The target was a DUF3343 domain-containing protein from Brachyspira, and the sequence used may cover just one domain of it. The binder was a nanobody (VHH), numbered here sequentially along its chain rather than by an antibody scheme.

Target sequence: MIKIINKGLKRFYMIEKNEKRLIITFNTTTDVLRAEKVFKENNILGKIISIPSEISAGCGLTWESKIELREVLIKILKENNIEYDNIYEINK

Starting nanobody: DVQLVESGGGLVQPGGSLRLSCAASESIISSYSMAWYRQGPGEQRELVAVILSGGSIWYADSVKGRFTISRDNAKNMVYLLMSNLRPEDTAVYYCNRLLGEPWGQGTQVTVSS

Predicted starting complex, target first:
């Protein structure tokens, strides 16, 4: 998401700037892939990404989506018995 | 181009009930996760209830136990049954796909106290 100011000078730009993102980490690759499947079945916007360095120096896959979905995604994961590790909010 | 028309709002006393309706111009109700949002005076629009395309339902804590979201795929409708209404439920209510655009005009709910 981007803030748009139409008064000449507020910077204005696209969805990739200064946006908080929700990151869900998982204990296994299988769990992140299961999570992706159920999220897509429910038309949840988001994607799998490599774990951001702000969160961990380790490797692994995480789910990234908009912060507004936090509680909805937790509910989906619980209903499908998919355990997650942690949930983070990071600026991108 | 999808149009969303909310209706069913009105003036109600605290403790009262209303049923909101949302009609879509195209068959999107069955294909998408649908949501009700509300925007109170001077507030940002907030998510109130979601019915996921898989059938699961989520409610904001402020409305759990009082509001019920449902949909009728044959009629291309989504509903929000609101019970035990409180003054803080006063807002313009909007229906949309979860995180979708564009927005309809909404329907005003006013709970007088």
């Amino acid at each position: 998401m981007i803030k748009i100011i139409n008064k000449g000078l507020k910077r204005f730009y696209m969805i990739e700037k200064n946006e908080k993102r929700l990151i869900i980490t998982f204990n296994t690759t299988t769990d992140v892939l299961r999570a992706e499947k159920v999220f897509k079945e429910n038309n949840i916007l988001g994607k799998i990404i490599s774990i951001p360095s702000e969160i961990s120096a380790g490797c692994g896959l995480t789910w990234e989506s908009k912060i507004e979905l936090r509680e909805v995604l937790i509910k989906i994961l619980k209903e499908n018995n998919i355990e997650y590790d942690n949930i983070y909010e990071i600026n991108k | 181009d999808v149009q969303l028309v909310e209706s069913g709002g009105g003036l109600v006393q605290p403790g009262g009930s209303l049923r909101l309706s949302c009609a879509a111009s195209e068959s999107i109700i069955s294909s998408y996760s649908m949501a009700w949002y509300r925007q109170g005076p001077g507030e940002q629009r907030e998510l109130v209830a979601v019915i996921l395309s898989g059938g699961s339902i989520w409610y904001a804590d402020s409305v759990k136990g009082r509001f019920t979201i449902s949909r009728d795929n044959a009629k291309n409708m989504v509903y929000l049954l609101m019970s035990n209404l409180r003054p803080e439920d006063t807002a313009v209510y909007y229906c949309n796909r979860l995180l979708g655009e564009p927005w309809g005009q909404g329907t005003q709910v006013t709970v007088s106290s």

The site had two neighbouring parts. One ran from the target's helical Val38, Glu41 and Asn42 into a loop carrying Asn43, Ile44 and Leu45. The other comprised loop residue Lys66 and a helical face made of Glu68, Leu69, Glu71, Val72, Lys75, Ile76 and Glu79. All structures and changes in binding came from computation, not experiment. Each round was compared with the incumbent, the best design up to that point.

## Round 1: position 53

Swapping serine 53 to isoleucine in CDR2 was expected to enhance affinity. The serine had hydrogen-bonded to the backbone of target Glu41, whereas isoleucine packed against target Asn42 and Asn43. Binder Tyr32 also settled against Asn43, while binder Gly54 lost its backbone bond to Asn42. The added packing may have outweighed the lost bonds, and this design became the incumbent.

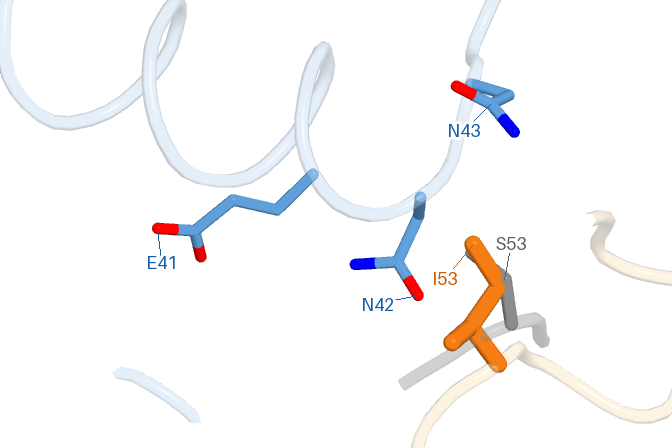
Serine 53 to isoleucine beside target Glu41, Asn42 and Asn43, with the old side chain gray, the new one orange and target residues blue. Each close-up shows one of several predicted models, with close polar atoms joined by dashes; the text follows the consensus of the predictions, so the two can differ.

## Round 2: position 56

With serine 56 changed to methionine in CDR2, predicted binding stayed about the same. A hydrogen bond to target Glu79 gave way to packing along target Lys75, Ile76 and Glu79, and binder Tyr32 lost its packing on target Asn43. Gains and losses seemed to cancel, so the incumbent stood.

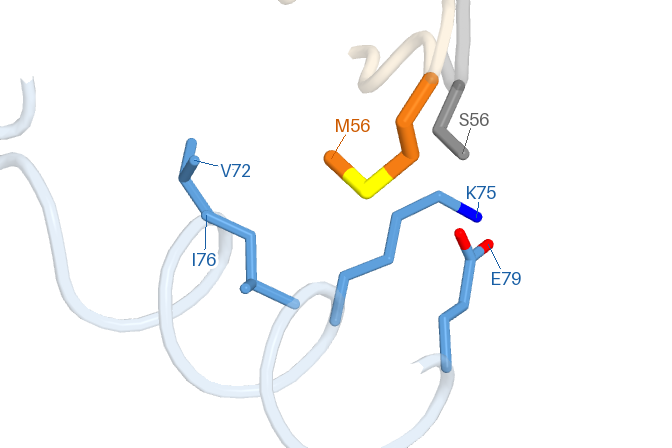
Serine 56 to methionine, with target Val72, Lys75, Ile76 and Glu79.

## Round 3: position 58

The swap of tryptophan 58 to histidine in CDR2 was predicted to make binding far worse. Tryptophan had lain across target Glu71, Val72 and Lys75 and hydrogen-bonded to Glu71. The variant could not be placed reliably on the target, so its contacts were unknown. Histidine's smaller, more polar ring probably could not cover the same stretch of helix. Trp58 stayed.

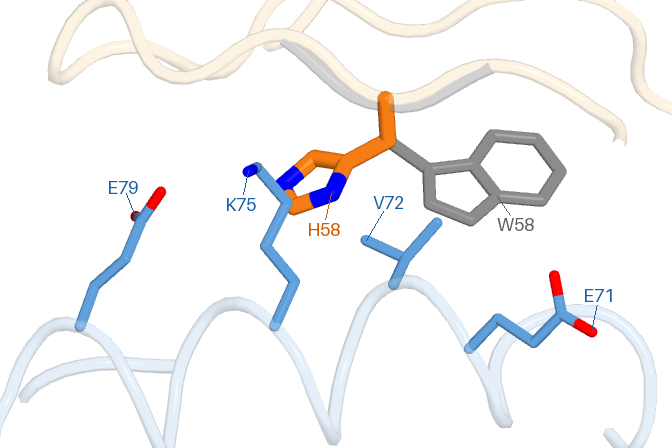
Tryptophan 58 to histidine, laid onto the earlier design's pose, with target Glu71, Val72, Lys75 and Glu79.

## Round 4: position 53

Shortening isoleucine 53 to valine left the expected affinity essentially unchanged. Valine kept the packing on target Asn42 but not on Asn43, and elsewhere binder Val50 met target Val72. One carbon fewer appeared tolerable, but the incumbent kept its isoleucine.

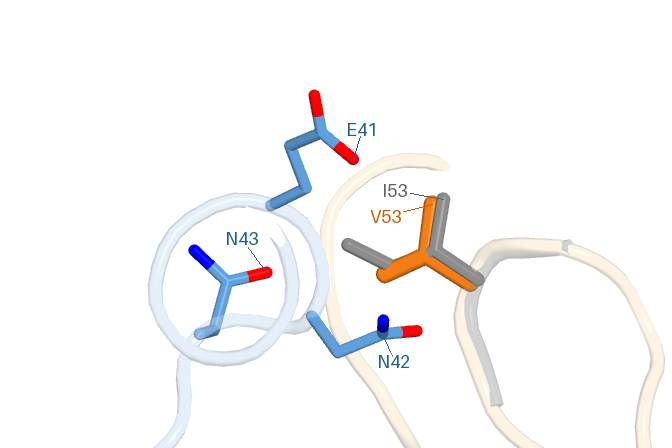
Isoleucine 53 to valine near target Glu41, Asn42 and Asn43.

## Round 5: position 52

Changing leucine 52 to histidine in CDR2 was expected to reduce affinity sharply. Leucine had rested against target Ile76, a pairing of two hydrophobic side chains, and no dependable binding arrangement emerged without it. A flat, polar ring was presumably a poor partner for that surface. The swap was dropped.

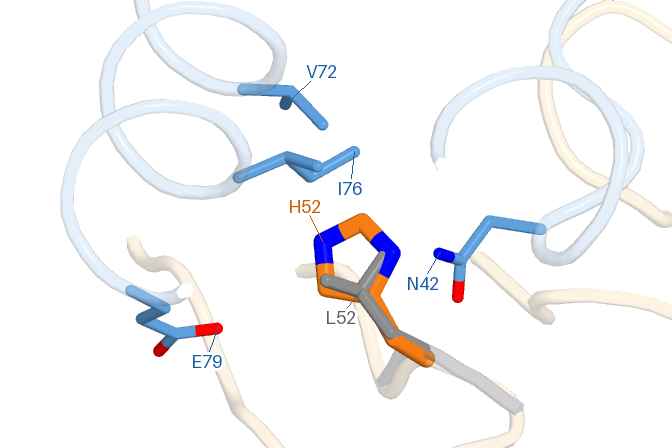
Leucine 52 to histidine, overlaid on the earlier design's pose, with target Asn42, Val72, Ile76 and Glu79.

## Round 6: position 54

A design with glycine 54 changed to glutamine in CDR2 was predicted to bind better. Glycine, which has no side chain, had only grazed target Asn42. Glutamine packed against that residue, and its backbone hydrogen-bonded to it. A long, neutral polar side chain plausibly suited this polar end of the helix, and Gln54 joined the incumbent.

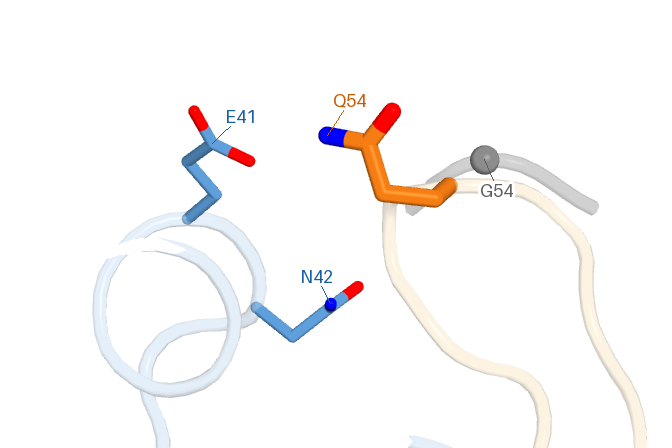
Glycine 54 to glutamine beside target Glu41 and Asn42.

## Round 7: position 56

Serine 56 to methionine, now made alongside Gln54, was expected to enhance affinity. Again the hydrogen bond to target Glu79 was exchanged for packing on target Lys75, Ile76 and Glu79, and this time binder Ile57 lost its backbone bond to Lys75. Flexible methionine can lie along the carbon stems of charged residues as well as against isoleucine. Its contacts matched those of round 2, however, so they did not explain the different outcome. Met56 was carried forward.

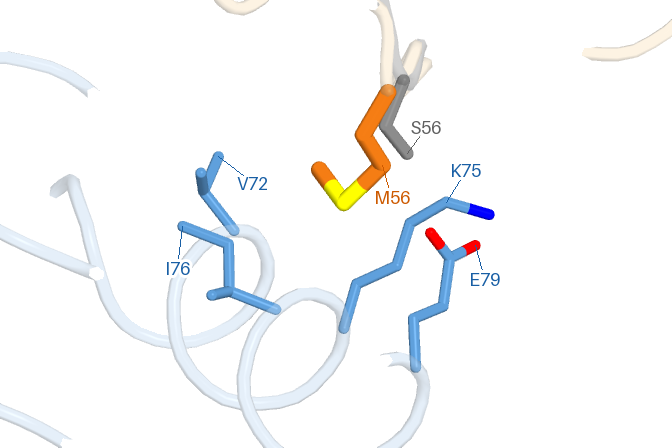
Serine 56 to methionine against target Val72, Lys75, Ile76 and Glu79.

## Round 8: position 32

Enlarging tyrosine 32 to tryptophan in CDR1 made no appreciable difference to predicted binding. Each ring merely brushed target Asn43, so the extra aromatic surface apparently found nothing to cover. The incumbent was unchanged.

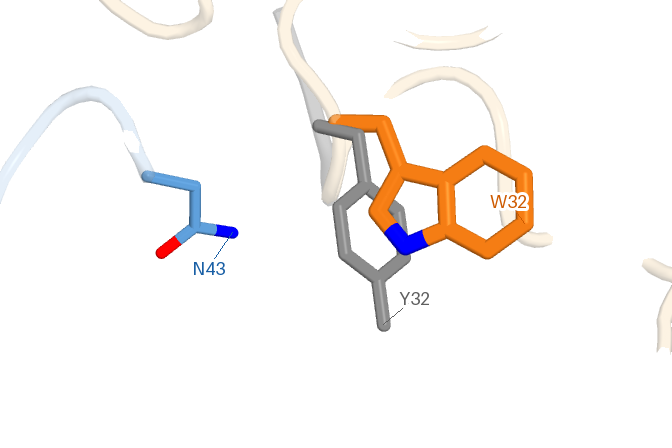
Tyrosine 32 to tryptophan next to target Asn43.

## Round 9: position 52

Trimming leucine 52 to alanine gave a design predicted to bind far worse. In this incumbent, leucine touched both target Asn42 and Ile76, linking the two parts of the site. The variant had no trustworthy modelled position. Together with round 5, this suggested a need for both hydrophobic character and enough bulk, and Leu52 remained.

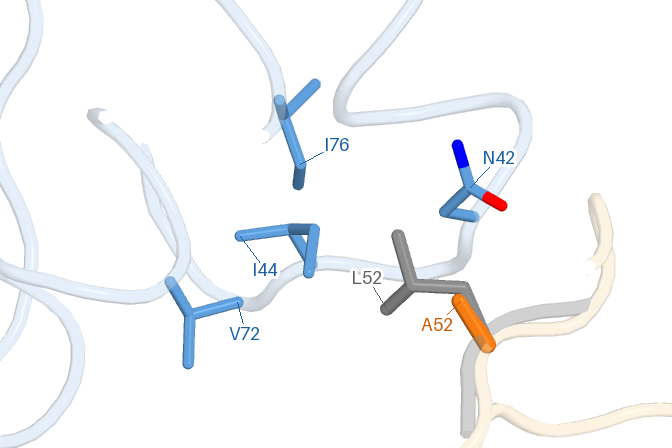
Leucine 52 to alanine, laid onto the earlier design's pose, with target Asn42, Ile44, Val72 and Ile76.

## Round 10: position 32

Replacing tyrosine 32 with arginine was expected to reduce affinity. Both residues made only glancing contact with target Asn43, so the contacts did not account for the decline. Since tryptophan had been tolerated, an aromatic ring may have helped to support the binder's own loop. Tyr32 was kept.

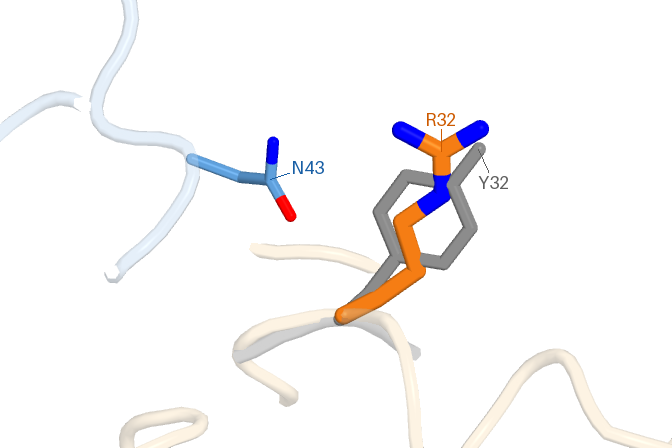
Tyrosine 32 to arginine next to target Asn43.

## Round 11: position 98

Predicted binding became much worse on swapping leucine 98 to lysine in CDR3. Leucine had packed against target Leu69, and the lysine variant could not be positioned with any certainty. Burying a charge against a hydrophobic surface costs it its surrounding water, which was a likely cause. The swap was discarded.

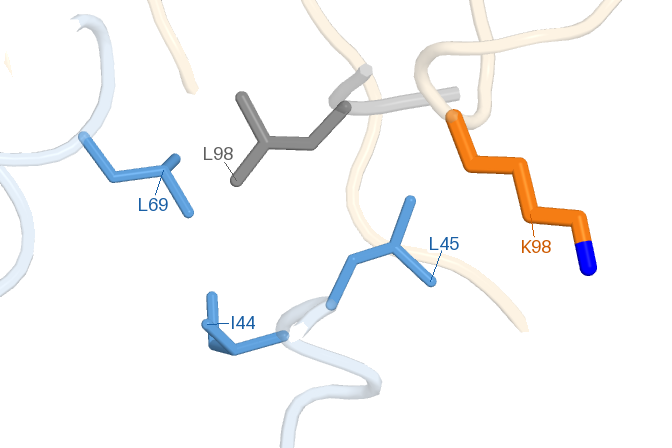
Leucine 98 to lysine, overlaid on the earlier design's pose, with target Ile44, Leu45 and Leu69.

## Round 12: position 53

Going from isoleucine 53 to phenylalanine was expected to reduce affinity greatly. Where isoleucine had packed on target Asn42 and Asn43, the ring only skimmed these residues and Glu41. Binder Gln54 also lost the side-chain hydrogen bonds that it had by then formed with target Glu41 and Asn42. The rigid ring was probably too bulky to sit there, and the incumbent held.

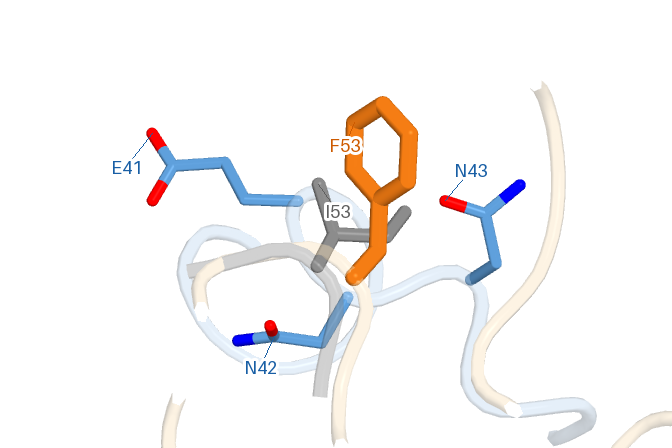
Isoleucine 53 to phenylalanine near target Glu41, Asn42 and Asn43.

## Round 13: position 99

Cutting leucine 99 to alanine in CDR3 produced a design predicted to bind better. Leucine had packed on target Lys66 and Leu69. Alanine kept the Leu69 contact, and its backbone hydrogen-bonded to target Lys66 and Glu68. The binder's framework residue Tyr37 gained a hydrogen bond and packing with Glu68, while binder Val50 reached target Val72. Removing bulk seemed to let the surfaces draw closer, and this became the incumbent.

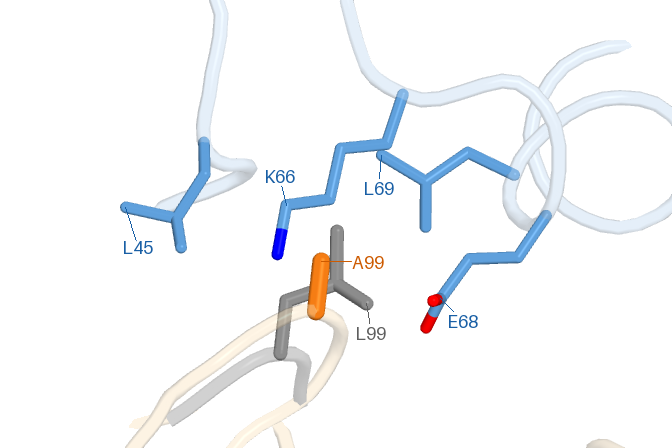
Leucine 99 to alanine, with target Leu45, Lys66, Glu68 and Leu69.

## Round 14: position 53

Isoleucine 53 to valine, on this newer incumbent, was predicted to bind about equally well. Valine again packed on target Asn42 without reaching Asn43. Binder Gln54 lost its side-chain bonds to target Glu41 and Asn42, while binder Arg97 gained packing on target Leu45. Those bonds were apparently not indispensable, so their loss alone was unlikely to explain round 12. Ile53 stayed.

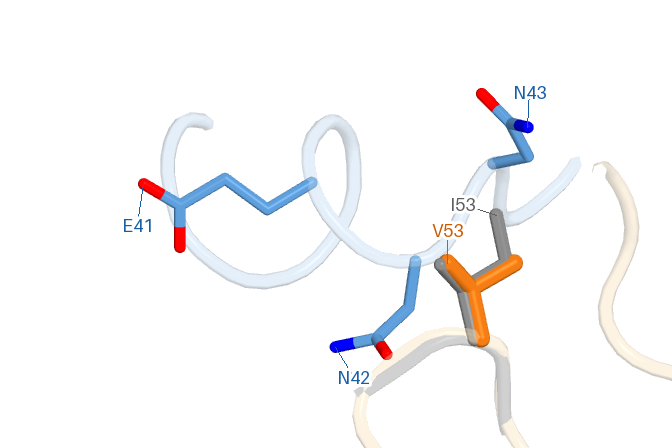
Isoleucine 53 to valine beside target Glu41, Asn42 and Asn43.

## Round 15: position 53

Returning isoleucine 53 to serine had little effect on expected affinity. Packing on target Asn42 and Asn43 was replaced by the original hydrogen bond to the backbone of target Glu41. Binder Gln54 bonded to that backbone too, giving up its former side-chain bonds, and binder Tyr32 lost its packing on Asn43. Isoleucine's advantage in round 1 thus seemed to depend on its neighbours, though the incumbent retained it.

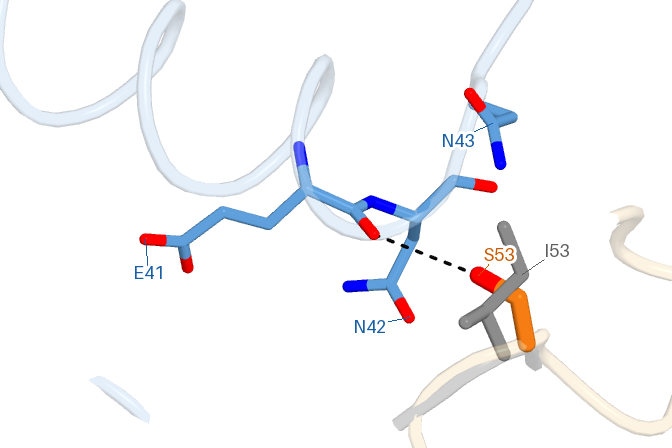
Isoleucine 53 to serine, with target Glu41, Asn42 and Asn43.

## Round 16: position 33

The swap of serine 33 to valine in CDR1 was expected to reduce affinity by a large margin. Serine had hydrogen-bonded to the backbone of target Asn42. Valine packed on that residue but had no hydroxyl to offer, and binder Gln54 lost its hydrogen bonds to target Glu41 and Asn42. A backbone group may have been left covered without a partner. The swap was not adopted.

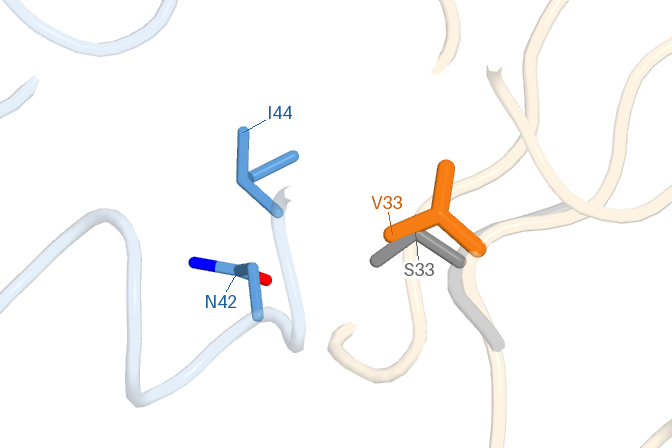
Serine 33 to valine near target Asn42 and Ile44.

## Round 17: position 33

With serine 33 changed to arginine, the nanobody was predicted to bind far worse. No reliable complex emerged to show whether anything replaced serine's bond to the backbone of target Asn42. Arginine can donate hydrogen bonds, but it was probably too long for this spot. Both swaps pointed to a need for a small polar side chain, and Ser33 remained.

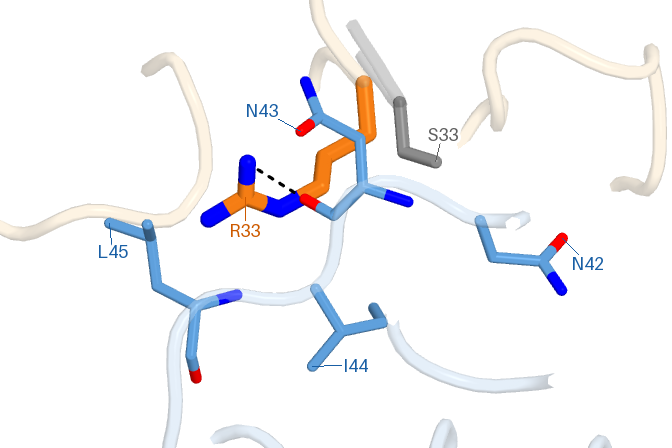
Serine 33 to arginine, laid onto the earlier design's pose, with target Asn42, Asn43, Ile44 and Leu45.

## Round 18: positions 57 and 100

Isoleucine 57 to leucine in CDR2 and glycine 100 to methionine in CDR3 were together expected to enhance affinity. Ile57 had scarcely met target Lys75, whereas Leu57 bonded to it through the backbone. Gly100 had hardly reached target Leu45, whereas methionine packed against that hydrophobic side chain. Binder Tyr32 and Val50 lost their packing on target Asn43 and Val72 respectively, and binder Ala99 lost its bond to target Glu68. Neither swap was tested alone, so the credit could not be divided. Both were kept.

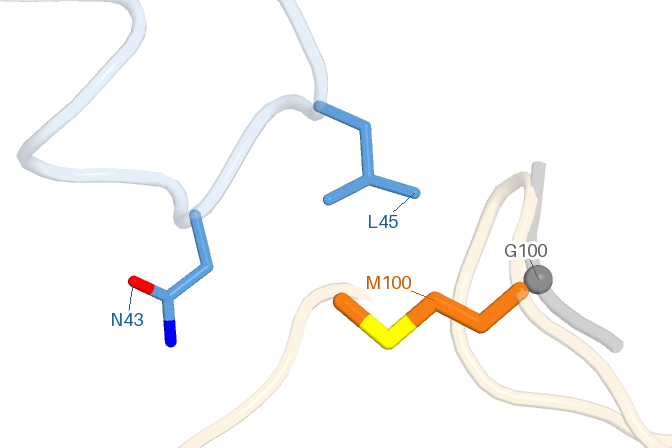
Glycine 100 to methionine, with target Asn43 and Leu45.

## The resulting design

The design from round 18 was the best overall, carrying Ile53, Gln54, Met56, Leu57, Ala99 and Met100. It was predicted to bind far better than the starting nanobody, with a confidently modelled interface.

Final nanobody: DVQLVESGGGLVQPGGSLRLSCAASESIISSYSMAWYRQGPGEQRELVAVILIQGMLWYADSVKGRFTISRDNAKNMVYLLMSNLRPEDTAVYYCNRLAMEPWGQGTQVTVSS

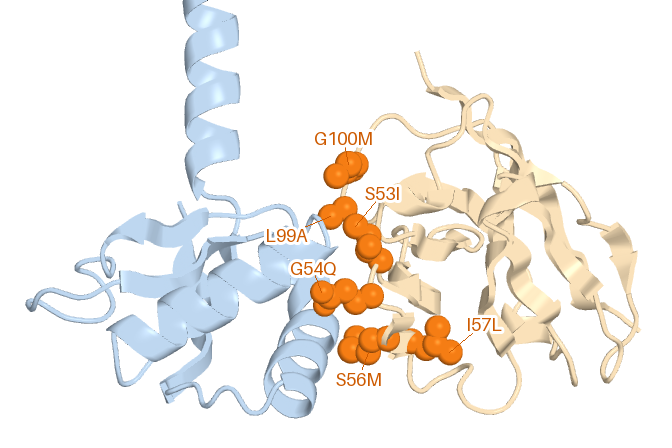
The whole final complex, with the target pale blue, the binder pale orange and side chains that differ from the start as orange spheres.

## What the target wanted

The predictions favored keeping a hydrophobic core of binder residues: Leu52 against target Asn42 and Ile76, the broad ring of Trp58 over target Glu71, Val72 and Lys75, and Leu98 against target Leu69. Small, polar Ser33, bonded to the backbone of target Asn42, appeared equally important.

Around these, the predictions favored glutamine at binder position 54 beside target Glu41 and Asn42 and, with it present, methionine at 56 along the target helix. Small alanine was preferred at 99, where the binder's backbone and Tyr37 could then reach target Lys66 and Glu68, respectively. Leu57 and Met100 were supported only as a pair. Position 53 accepted isoleucine, valine or, in a later design, serine, and position 32 accepted either aromatic residue tried.

The swaps to avoid, as modelled, were those that shrank the hydrophobic core or made it polar or charged, put a bulky ring at binder position 53, placed arginine at 32, or replaced the small hydroxyl-bearing side chain at 33.